# Side-chain swaps in an antibody Fv against a Dysgonomonas Imm33 protein

The site studied here set greasy and charged chemistry side by side: a loop carried leucine and isoleucine among two acids and a lysine, next to strands bearing aromatic rings. A binder had to cover the nonpolar surface without burying charges that lacked partners. The target was an Imm33 domain-containing immunity protein from Dysgonomonas, and the binder was an antibody Fv.

Target sequence: MHEDENWDDPSIKELTDMQKYAFVTKRAWDNNSVGYCYRENTELKIDSGWRFIFGDEDDDYLDNPDNTITKDLSEIAEWKPELKPVLGSRRGSEFEWDDEKKAYIPID

Starting Fv: VH: QVQLVQSGAEVKKPGASVKVSCKAFGYTSTYYLVHWVRQAPGQGLEWVGWIFFLTGLTNYAQKFQGRVTMTRDTSISTAYMELSRLRSDDTAVYYCARGHHGNEPLAIWGQGTMVTVSS VL: DIQMTQSPSSVSASVGDRVTIACRASESISNDLNWYQQRPGKAPQLLIYAASNLASGVPSRFSGSGSGTDFTLTINSLQPEDFATYYCQQDYKLPYTFGGGTKLEIK

Folding the sequences together gives this model.
Amino acid sequence: MHEDENWDDPSIKELTDMQKYAFVTKRAWDNNSVGYCYRENTELKIDSGWRFIFGDEDDDYLDNPDNTITKDLSEIAEWKPELKPVLGSRRGSEFEWDDEKKAYIPID
Amino acid sequence: QVQLVQSGAEVKKPGASVKVSCKAFGYTSTYYLVHWVRQAPGQGLEWVGWIFFLTGLTNYAQKFQGRVTMTRDTSISTAYMELSRLRSDDTAVYYCARGHHGNEPLAIWGQGTMVTVSS
Amino acid sequence: DIQMTQSPSSVSASVGDRVTIACRASESISNDLNWYQQRPGKAPQLLIYAASNLASGVPSRFSGSGSGTDFTLTINSLQPEDFATYYCQQDYKLPYTFGGGTKLEIK
């Protein structure tokens, strides 16, 4: 809808953050499911710090960069609208999926 | 002590392609961006794009979309920029650059590669 | 795209002078503004990052200030080696963009 071009309006906070990139495990992406996510400090500002995980990946899986894909945060929000409320959370935040609430619940 | 060493000067005809290399020395990490910046003779600096060395993710300025391809080979610490369908206004020095410790400000620059496009 | 406008396009000054160079962004870029020096025939060198932080090895006569849309680079007590072209660059939002440059000539 061209009348929605105001979605790039500066009043929509964090537009530059929505252009930042996150890591998603291939397992989370391929199964269309994020069981756990966290936001870490990073040295690159184009890196949002968000990591989206299926939930059962072991350390060997996670340490292999071939098991990870990169998406910008606007793609993440479109892919999993349930994540939208948490994407603005501070670095250091952690969330897990709660089936009962149908929402991502902070672990800290 | 990171150094970026670029491939040598190129002379090309309009319509050809050029591929410039940028090899990093003194560094083993892959968590950094390699930026490409060009400068036509007597002109200012123009950002072409970057490649994230860890993943191969790229971002190009819109002006170069469809004509530029950035790649890298992590086994030899080398980034590449290929520009296709060259025209005379692509004549420029092409620089690779990156931040110190993965940071965004471009603290480390290659020596530049002159690409001349003439008929 | 964020347009970066530098002024003046050139300036002539004497050794020992204080010189200021302005850079304006077409929209707020917070403090995500870098300054580069380019001597003739050389690659650019980082002078200032995040508007006001002096890069490693850069003489203290260089300083940067500003935030939002208006930024300045100041050179106190101009030296002969400061004959160069100066560029601002924003890294707030893709695509990253440079100003048009300011050529500093020694009288």

All structures and binding changes described here were computational predictions, not experimental observations. Binder residues are marked HC (heavy chain) or LC (light chain), unmarked residues belong to the target, and numbering runs sequentially along each chain. Each variant was built on and compared with the best design so far, called the template.

## HC glycine 102 to histidine

This swap was predicted to be damaging. HC Gly102, in CDR-H3, had only grazed Glu43 and Leu44. The variant could not be placed reliably on the target, perhaps because there was little room for a side chain.

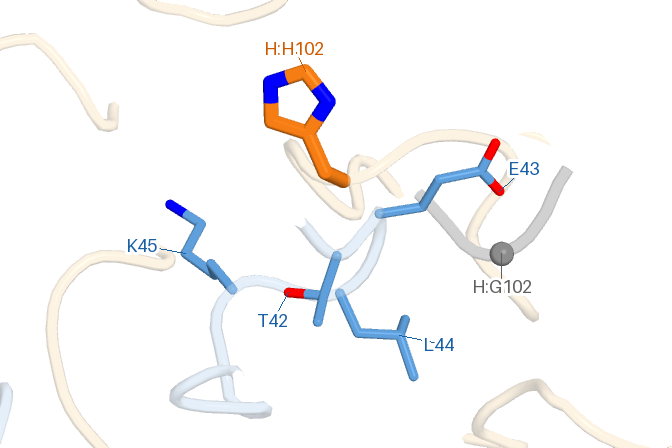
HC glycine 102 to histidine is overlaid on the template pose near Thr42, Glu43, Leu44 and Lys45, with the old residue gray, the new orange and the target's blue. Each close-up shows one of several predicted models, with close polar atoms joined by dashes; a bond that most other predictions lack is treated as absent in the text.

## HC leucine 33 to tyrosine and HC histidine 101 to lysine

Predicted affinity fell sharply. HC Leu33 had rested against Leu44 and Ile46, whereas HC His101 had scarcely reached Glu43. No dependable pose emerged. Tyrosine may have crowded the aliphatic patch, but the two swaps were not separated.

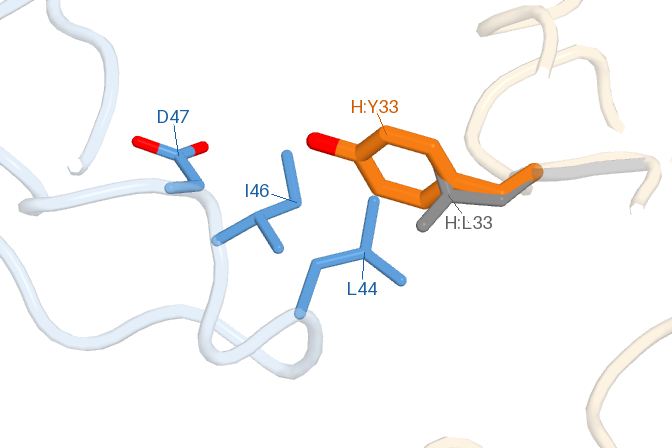
HC leucine 33 to tyrosine is overlaid on the template pose beside Leu44, Ile46 and Asp47.

## HC tyrosine 31 to histidine

The variant was predicted to bind much more weakly. HC Tyr31, in CDR-H1, had lain against Leu44 and hydrogen-bonded to Asp47. Histidine left the binding mode uncertain, possibly because the shorter residue could not serve both partners.

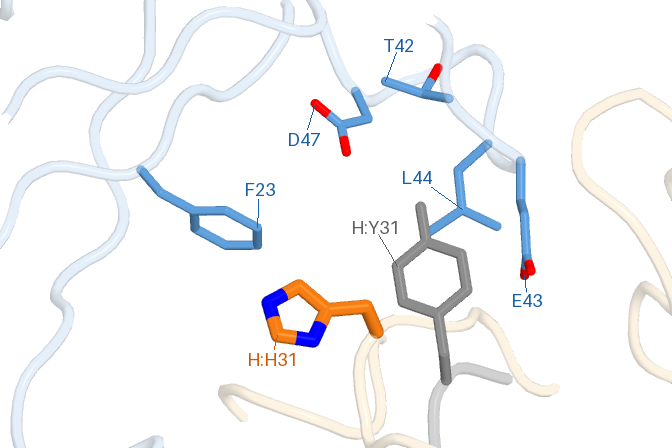
HC tyrosine 31 to histidine is shown with Phe23, Leu44 and Asp47.

## HC asparagine 103 to lysine and HC glutamate 104 to aspartate

The pair was computed to be favorable and entered the template. HC Lys103 packed against Glu43, which asparagine had only brushed. HC Glu104 had simply leaned on Lys45, but HC Asp104 added a salt bridge to it, a hydrogen bond to its backbone and packing with Leu44.

Elsewhere, LC Asp91 lost its backbone hydrogen bond to Lys45, while packing grew around Phe23, Lys45 and Met18. Better charge pairing along the target loop plausibly explained the joint gain.

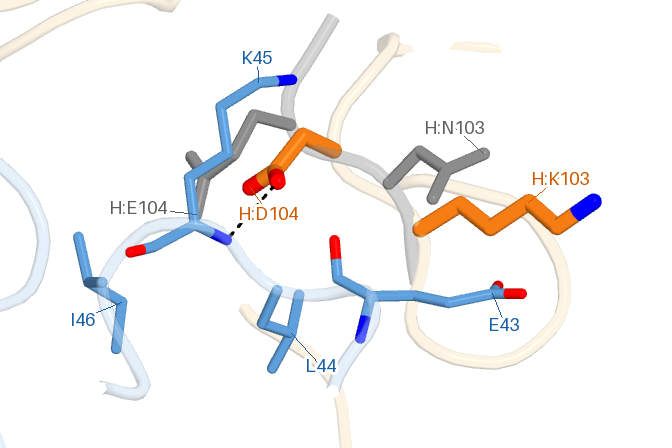
HC asparagine 103 to lysine and HC glutamate 104 to aspartate are shown with Glu43, Leu44, Lys45 and Ile46.

## HC glycine 102 to lysine

This variant was far inferior by the score. Glycine's light contact with Glu43 and Leu44 gave way to a complex that could not be modelled with confidence. As with histidine, the loop may have needed glycine's small size or backbone freedom.

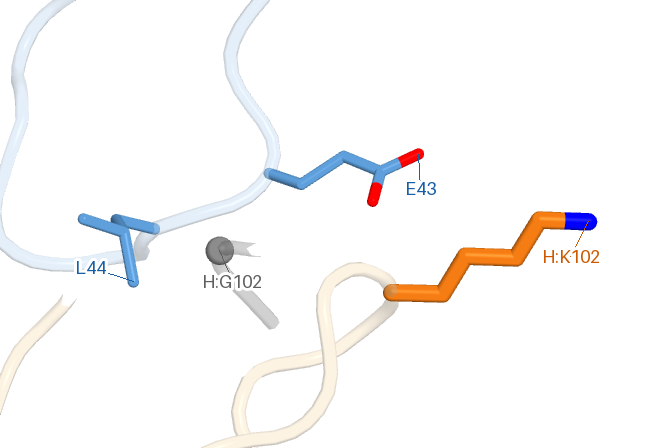
HC glycine 102 to lysine is overlaid on the template pose near Glu43 and Leu44.

## HC lysine 103 to tyrosine

Predicted affinity fell. Tyrosine still packed against Glu43, but offered that acid no positive charge, a likely cost. Neighboring contacts also shifted, with LC Asp32 losing its packing against Lys45 and LC Asp91 regaining its backbone hydrogen bond.

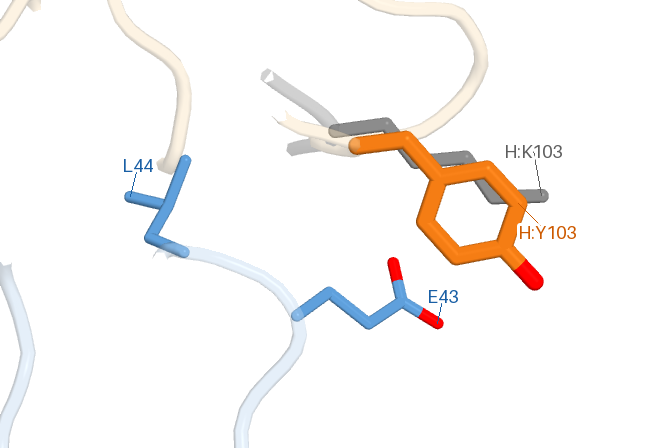
HC lysine 103 to tyrosine appears beside Glu43 and Leu44.

## HC tyrosine 31 to phenylalanine and HC lysine 103 to aspartate

Together these were computed to be strongly unfavorable, and no reliable pose remained. Phenylalanine lacked a hydroxyl to offer Asp47, and aspartate put a like charge where lysine had met Glu43. Either swap, or both, could have been responsible.

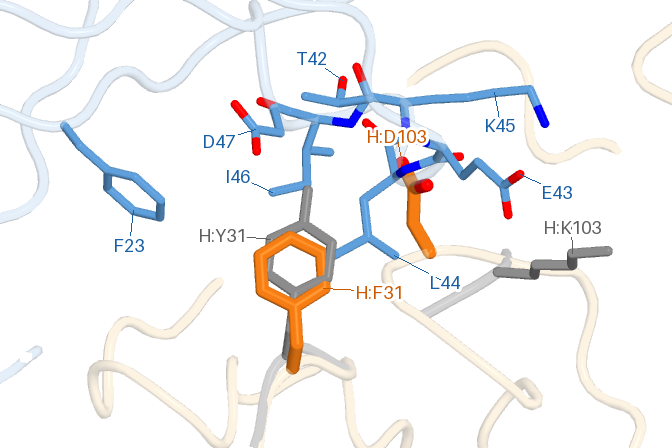
HC tyrosine 31 to phenylalanine and HC lysine 103 to aspartate are overlaid on the template pose near Phe23, Glu43, Leu44 and Asp47.

## HC lysine 103 to arginine and LC aspartate 32 to serine

The variant was predicted to bind more weakly. Arginine kept both the positive charge and the packing against Glu43. In CDR-L1, serine replaced a salt bridge and packing with a hydrogen bond to Lys45. The lost ion pair seemed the likelier cause, though neither swap was tried alone.

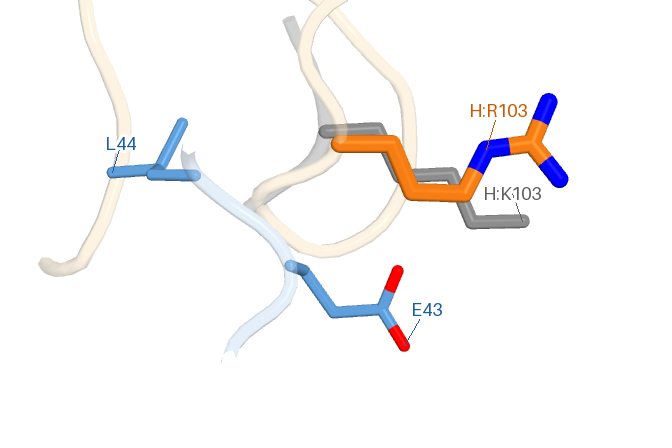
HC lysine 103 to arginine is shown with Glu43 and Leu44.

## HC asparagine 59 to tyrosine

This swap was predicted to be advantageous and was carried forward. Both residues at this CDR-H2 position only skimmed Lys20 and Tyr21, so the contacts did not explain the gain.

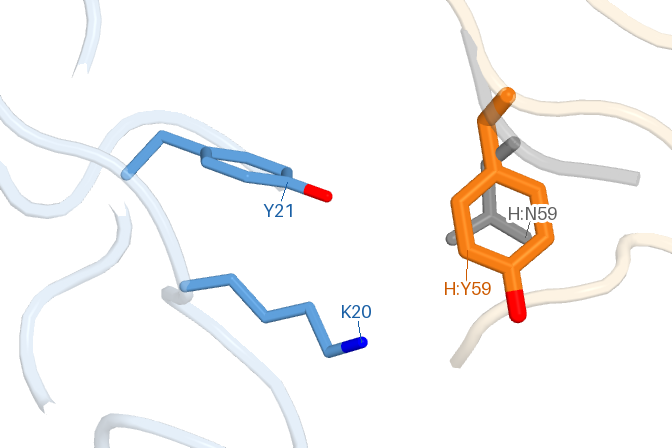
HC asparagine 59 to tyrosine appears near Lys20 and Tyr21.

## HC aspartate 104 to glutamate

The reversion was inferior by the score. HC Asp104 had packed against Leu44 and Lys45 and hydrogen-bonded to the Lys45 backbone, while glutamate held no lasting contact. The backbone hydrogen bond between HC Gly102 and Leu44 also disappeared, as did the salt bridge from HC Lys103 to Glu43. An extra methylene apparently disturbed the seating of CDR-H3.

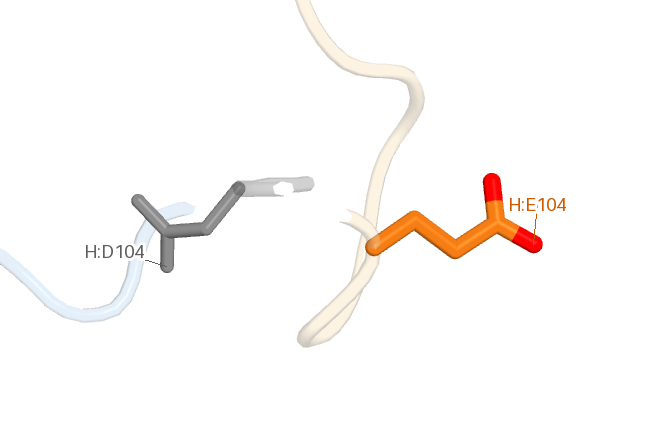
HC aspartate 104 to glutamate is shown with the template laid onto the new pose and no target residue close enough to draw.

## LC tyrosine 92 to asparagine

The swap was predicted to be tolerated, with essentially no change, and the template stayed as it was. LC Tyr92 had packed against Met18, and asparagine found no steady partner, suggesting that this CDR-L3 contact contributed little.

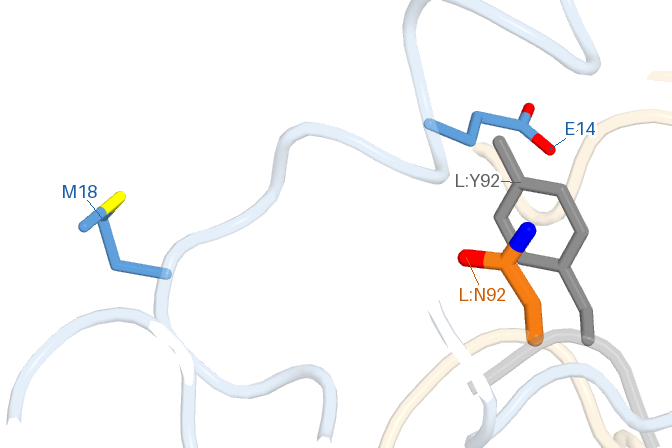
LC tyrosine 92 to asparagine is shown with Glu14 and Met18.

## HC lysine 103 to isoleucine and HC aspartate 104 to glutamate

The combination was computed to be unfavorable. Isoleucine gave up the salt bridge to Glu43 and made no stable contact. Glutamate preserved aspartate's contacts this time, yet HC Gly102 again lost its hydrogen bond with Leu44. Both swaps may have contributed.

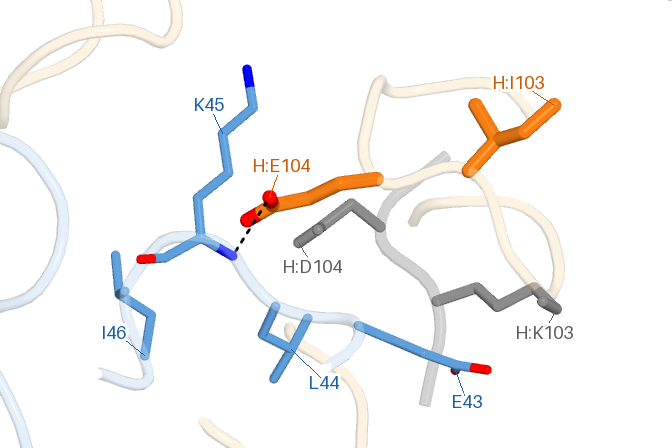
HC lysine 103 to isoleucine and HC aspartate 104 to glutamate appear with Glu43, Leu44, Lys45 and Ile46.

## HC histidine 101 to aspartate

Predicted affinity rose, and the variant became the template. Neither residue touched the target consistently, so direct contacts gave no explanation. An effect on loop shape or longer-range electrostatics was possible.

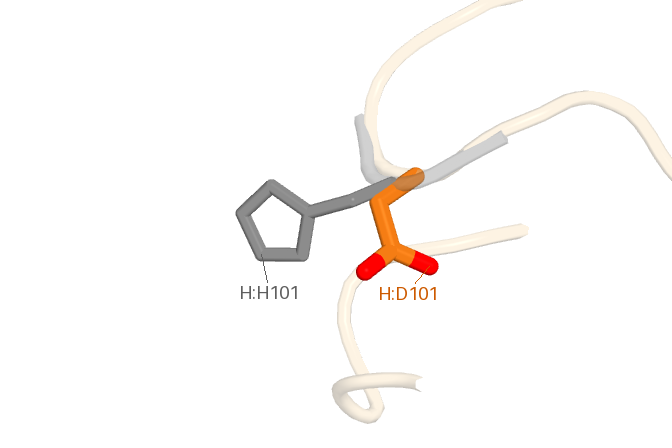
HC histidine 101 to aspartate is shown with no target residue near enough to draw.

## LC aspartate 91 to tryptophan

This swap was predicted to be damaging. The salt bridge to Lys45 became mere packing, and HC Asp104 stopped packing against that lysine. A bulky neutral ring was probably a poor substitute for a counter-charge.

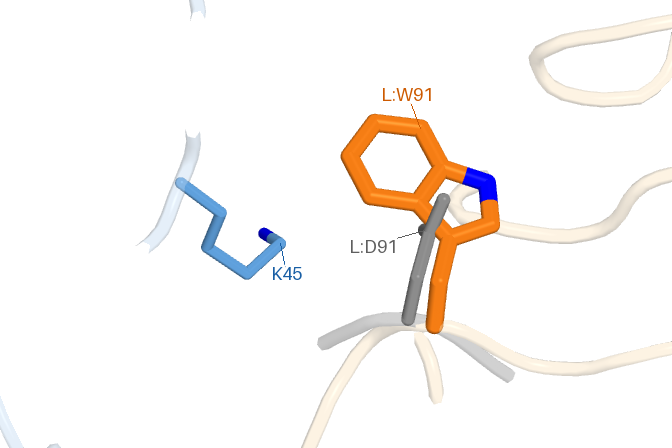
LC aspartate 91 to tryptophan appears beside Lys45.

## HC leucine 54 to valine and HC threonine 55 to tyrosine

The variant was predicted to bind more tightly, and both swaps were kept. HC Val54 retained leucine's contact with Pro65 but no longer reached Phe23. HC Tyr55 traded threonine's hydrogen bond to Thr70 for packing across Phe23, Pro65 and Thr68, and HC Phe52 gained contact with Ile46. Broader nonpolar coverage by the pair may have outweighed the lost bond.

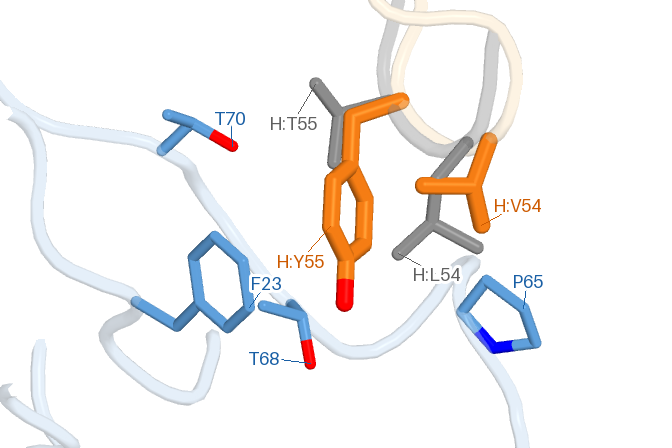
HC leucine 54 to valine and HC threonine 55 to tyrosine are shown with Phe23, Pro65, Thr68 and Thr70.

## HC aspartate 104 to glutamine

Predicted affinity fell steeply. Glutamine kept none of aspartate's interactions with Leu44 and Lys45, including the salt bridge. The contacts of HC Gly102 with Leu44, HC Lys103 with Glu43 and HC Tyr59 with Gln19 went too. The penalty exceeded that of glutamate on an earlier template, suggesting that charge mattered as well as length.

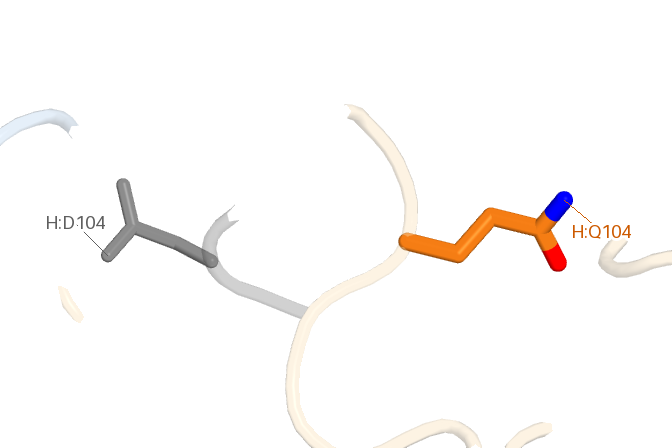
HC aspartate 104 to glutamine is shown with the template laid onto the new pose and no target residue within drawing range.

## HC tryptophan 50 to tyrosine

The variant was inferior by the score. HC Trp50 had spanned Tyr21 and Ile46, whereas tyrosine reached only Ile46, and LC Tyr92 also slipped off Met18. The wider indole seemed better suited to bridging strand and loop.

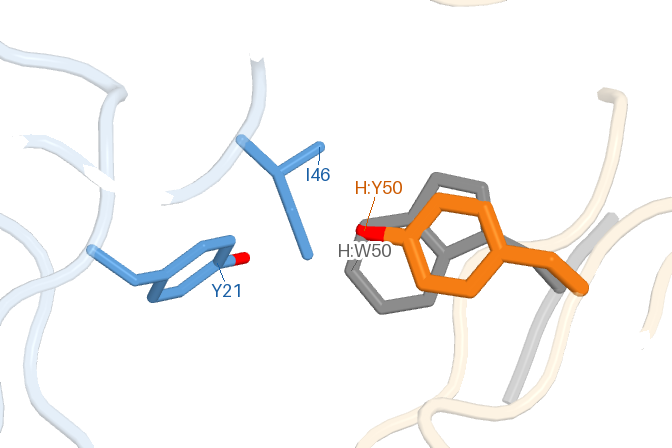
HC tryptophan 50 to tyrosine appears with Tyr21 and Ile46.

## The final template

The best design carried HC Val54, HC Tyr55, HC Tyr59, HC Asp101, HC Lys103 and HC Asp104, with the LC unchanged. It was predicted to bind far more tightly than the starting Fv, through a confidently modelled interface.

Final Fv: VH: QVQLVQSGAEVKKPGASVKVSCKAFGYTSTYYLVHWVRQAPGQGLEWVGWIFFVYGLTYYAQKFQGRVTMTRDTSISTAYMELSRLRSDDTAVYYCARGHDGKDPLAIWGQGTMVTVSS VL: DIQMTQSPSSVSASVGDRVTIACRASESISNDLNWYQQRPGKAPQLLIYAASNLASGVPSRFSGSGSGTDFTLTINSLQPEDFATYYCQQDYKLPYTFGGGTKLEIK

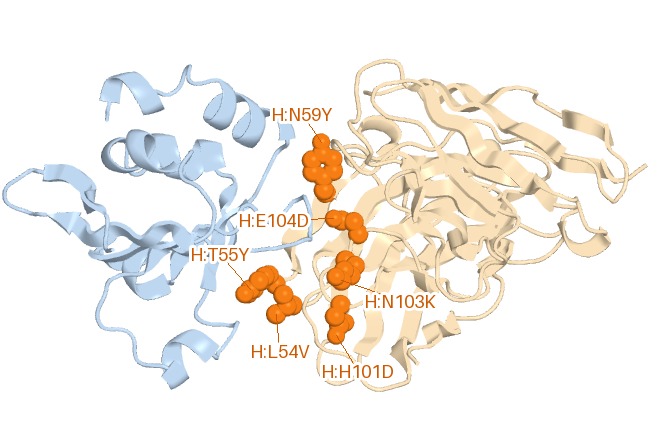
The final complex is shown with the target pale blue, the binder pale orange and the side chains that differ from the start as orange spheres.

## What this target wants from a binder

The predictions favored matching the target loop's charges. Lys45 was best met by short acids at HC Asp104, LC Asp32 and LC Asp91, and Glu43 by HC Lys103. Alongside them, HC Gly102 paired its backbone with that of Leu44.

Around this polar center, the models favored broad hydrophobic cover. HC Leu33 and HC Phe52 lay on Leu44 and Ile46, HC Trp50 spanned Tyr21 and Ile46, and HC Tyr55, introduced with HC Val54, covered Phe23 and Pro65. HC Tyr31 and HC Tyr59 combined packing with hydrogen bonds to Asp47 and Gln19, respectively. HC Asp101 was preferred without a clear structural reason, while the ring of LC Tyr92 appeared dispensable.

The predictions argued against adding bulk at HC Gly102, lengthening or neutralizing HC Asp104, removing the charged partners of Glu43 or Lys45, and shrinking the rings of HC Tyr31 or HC Trp50.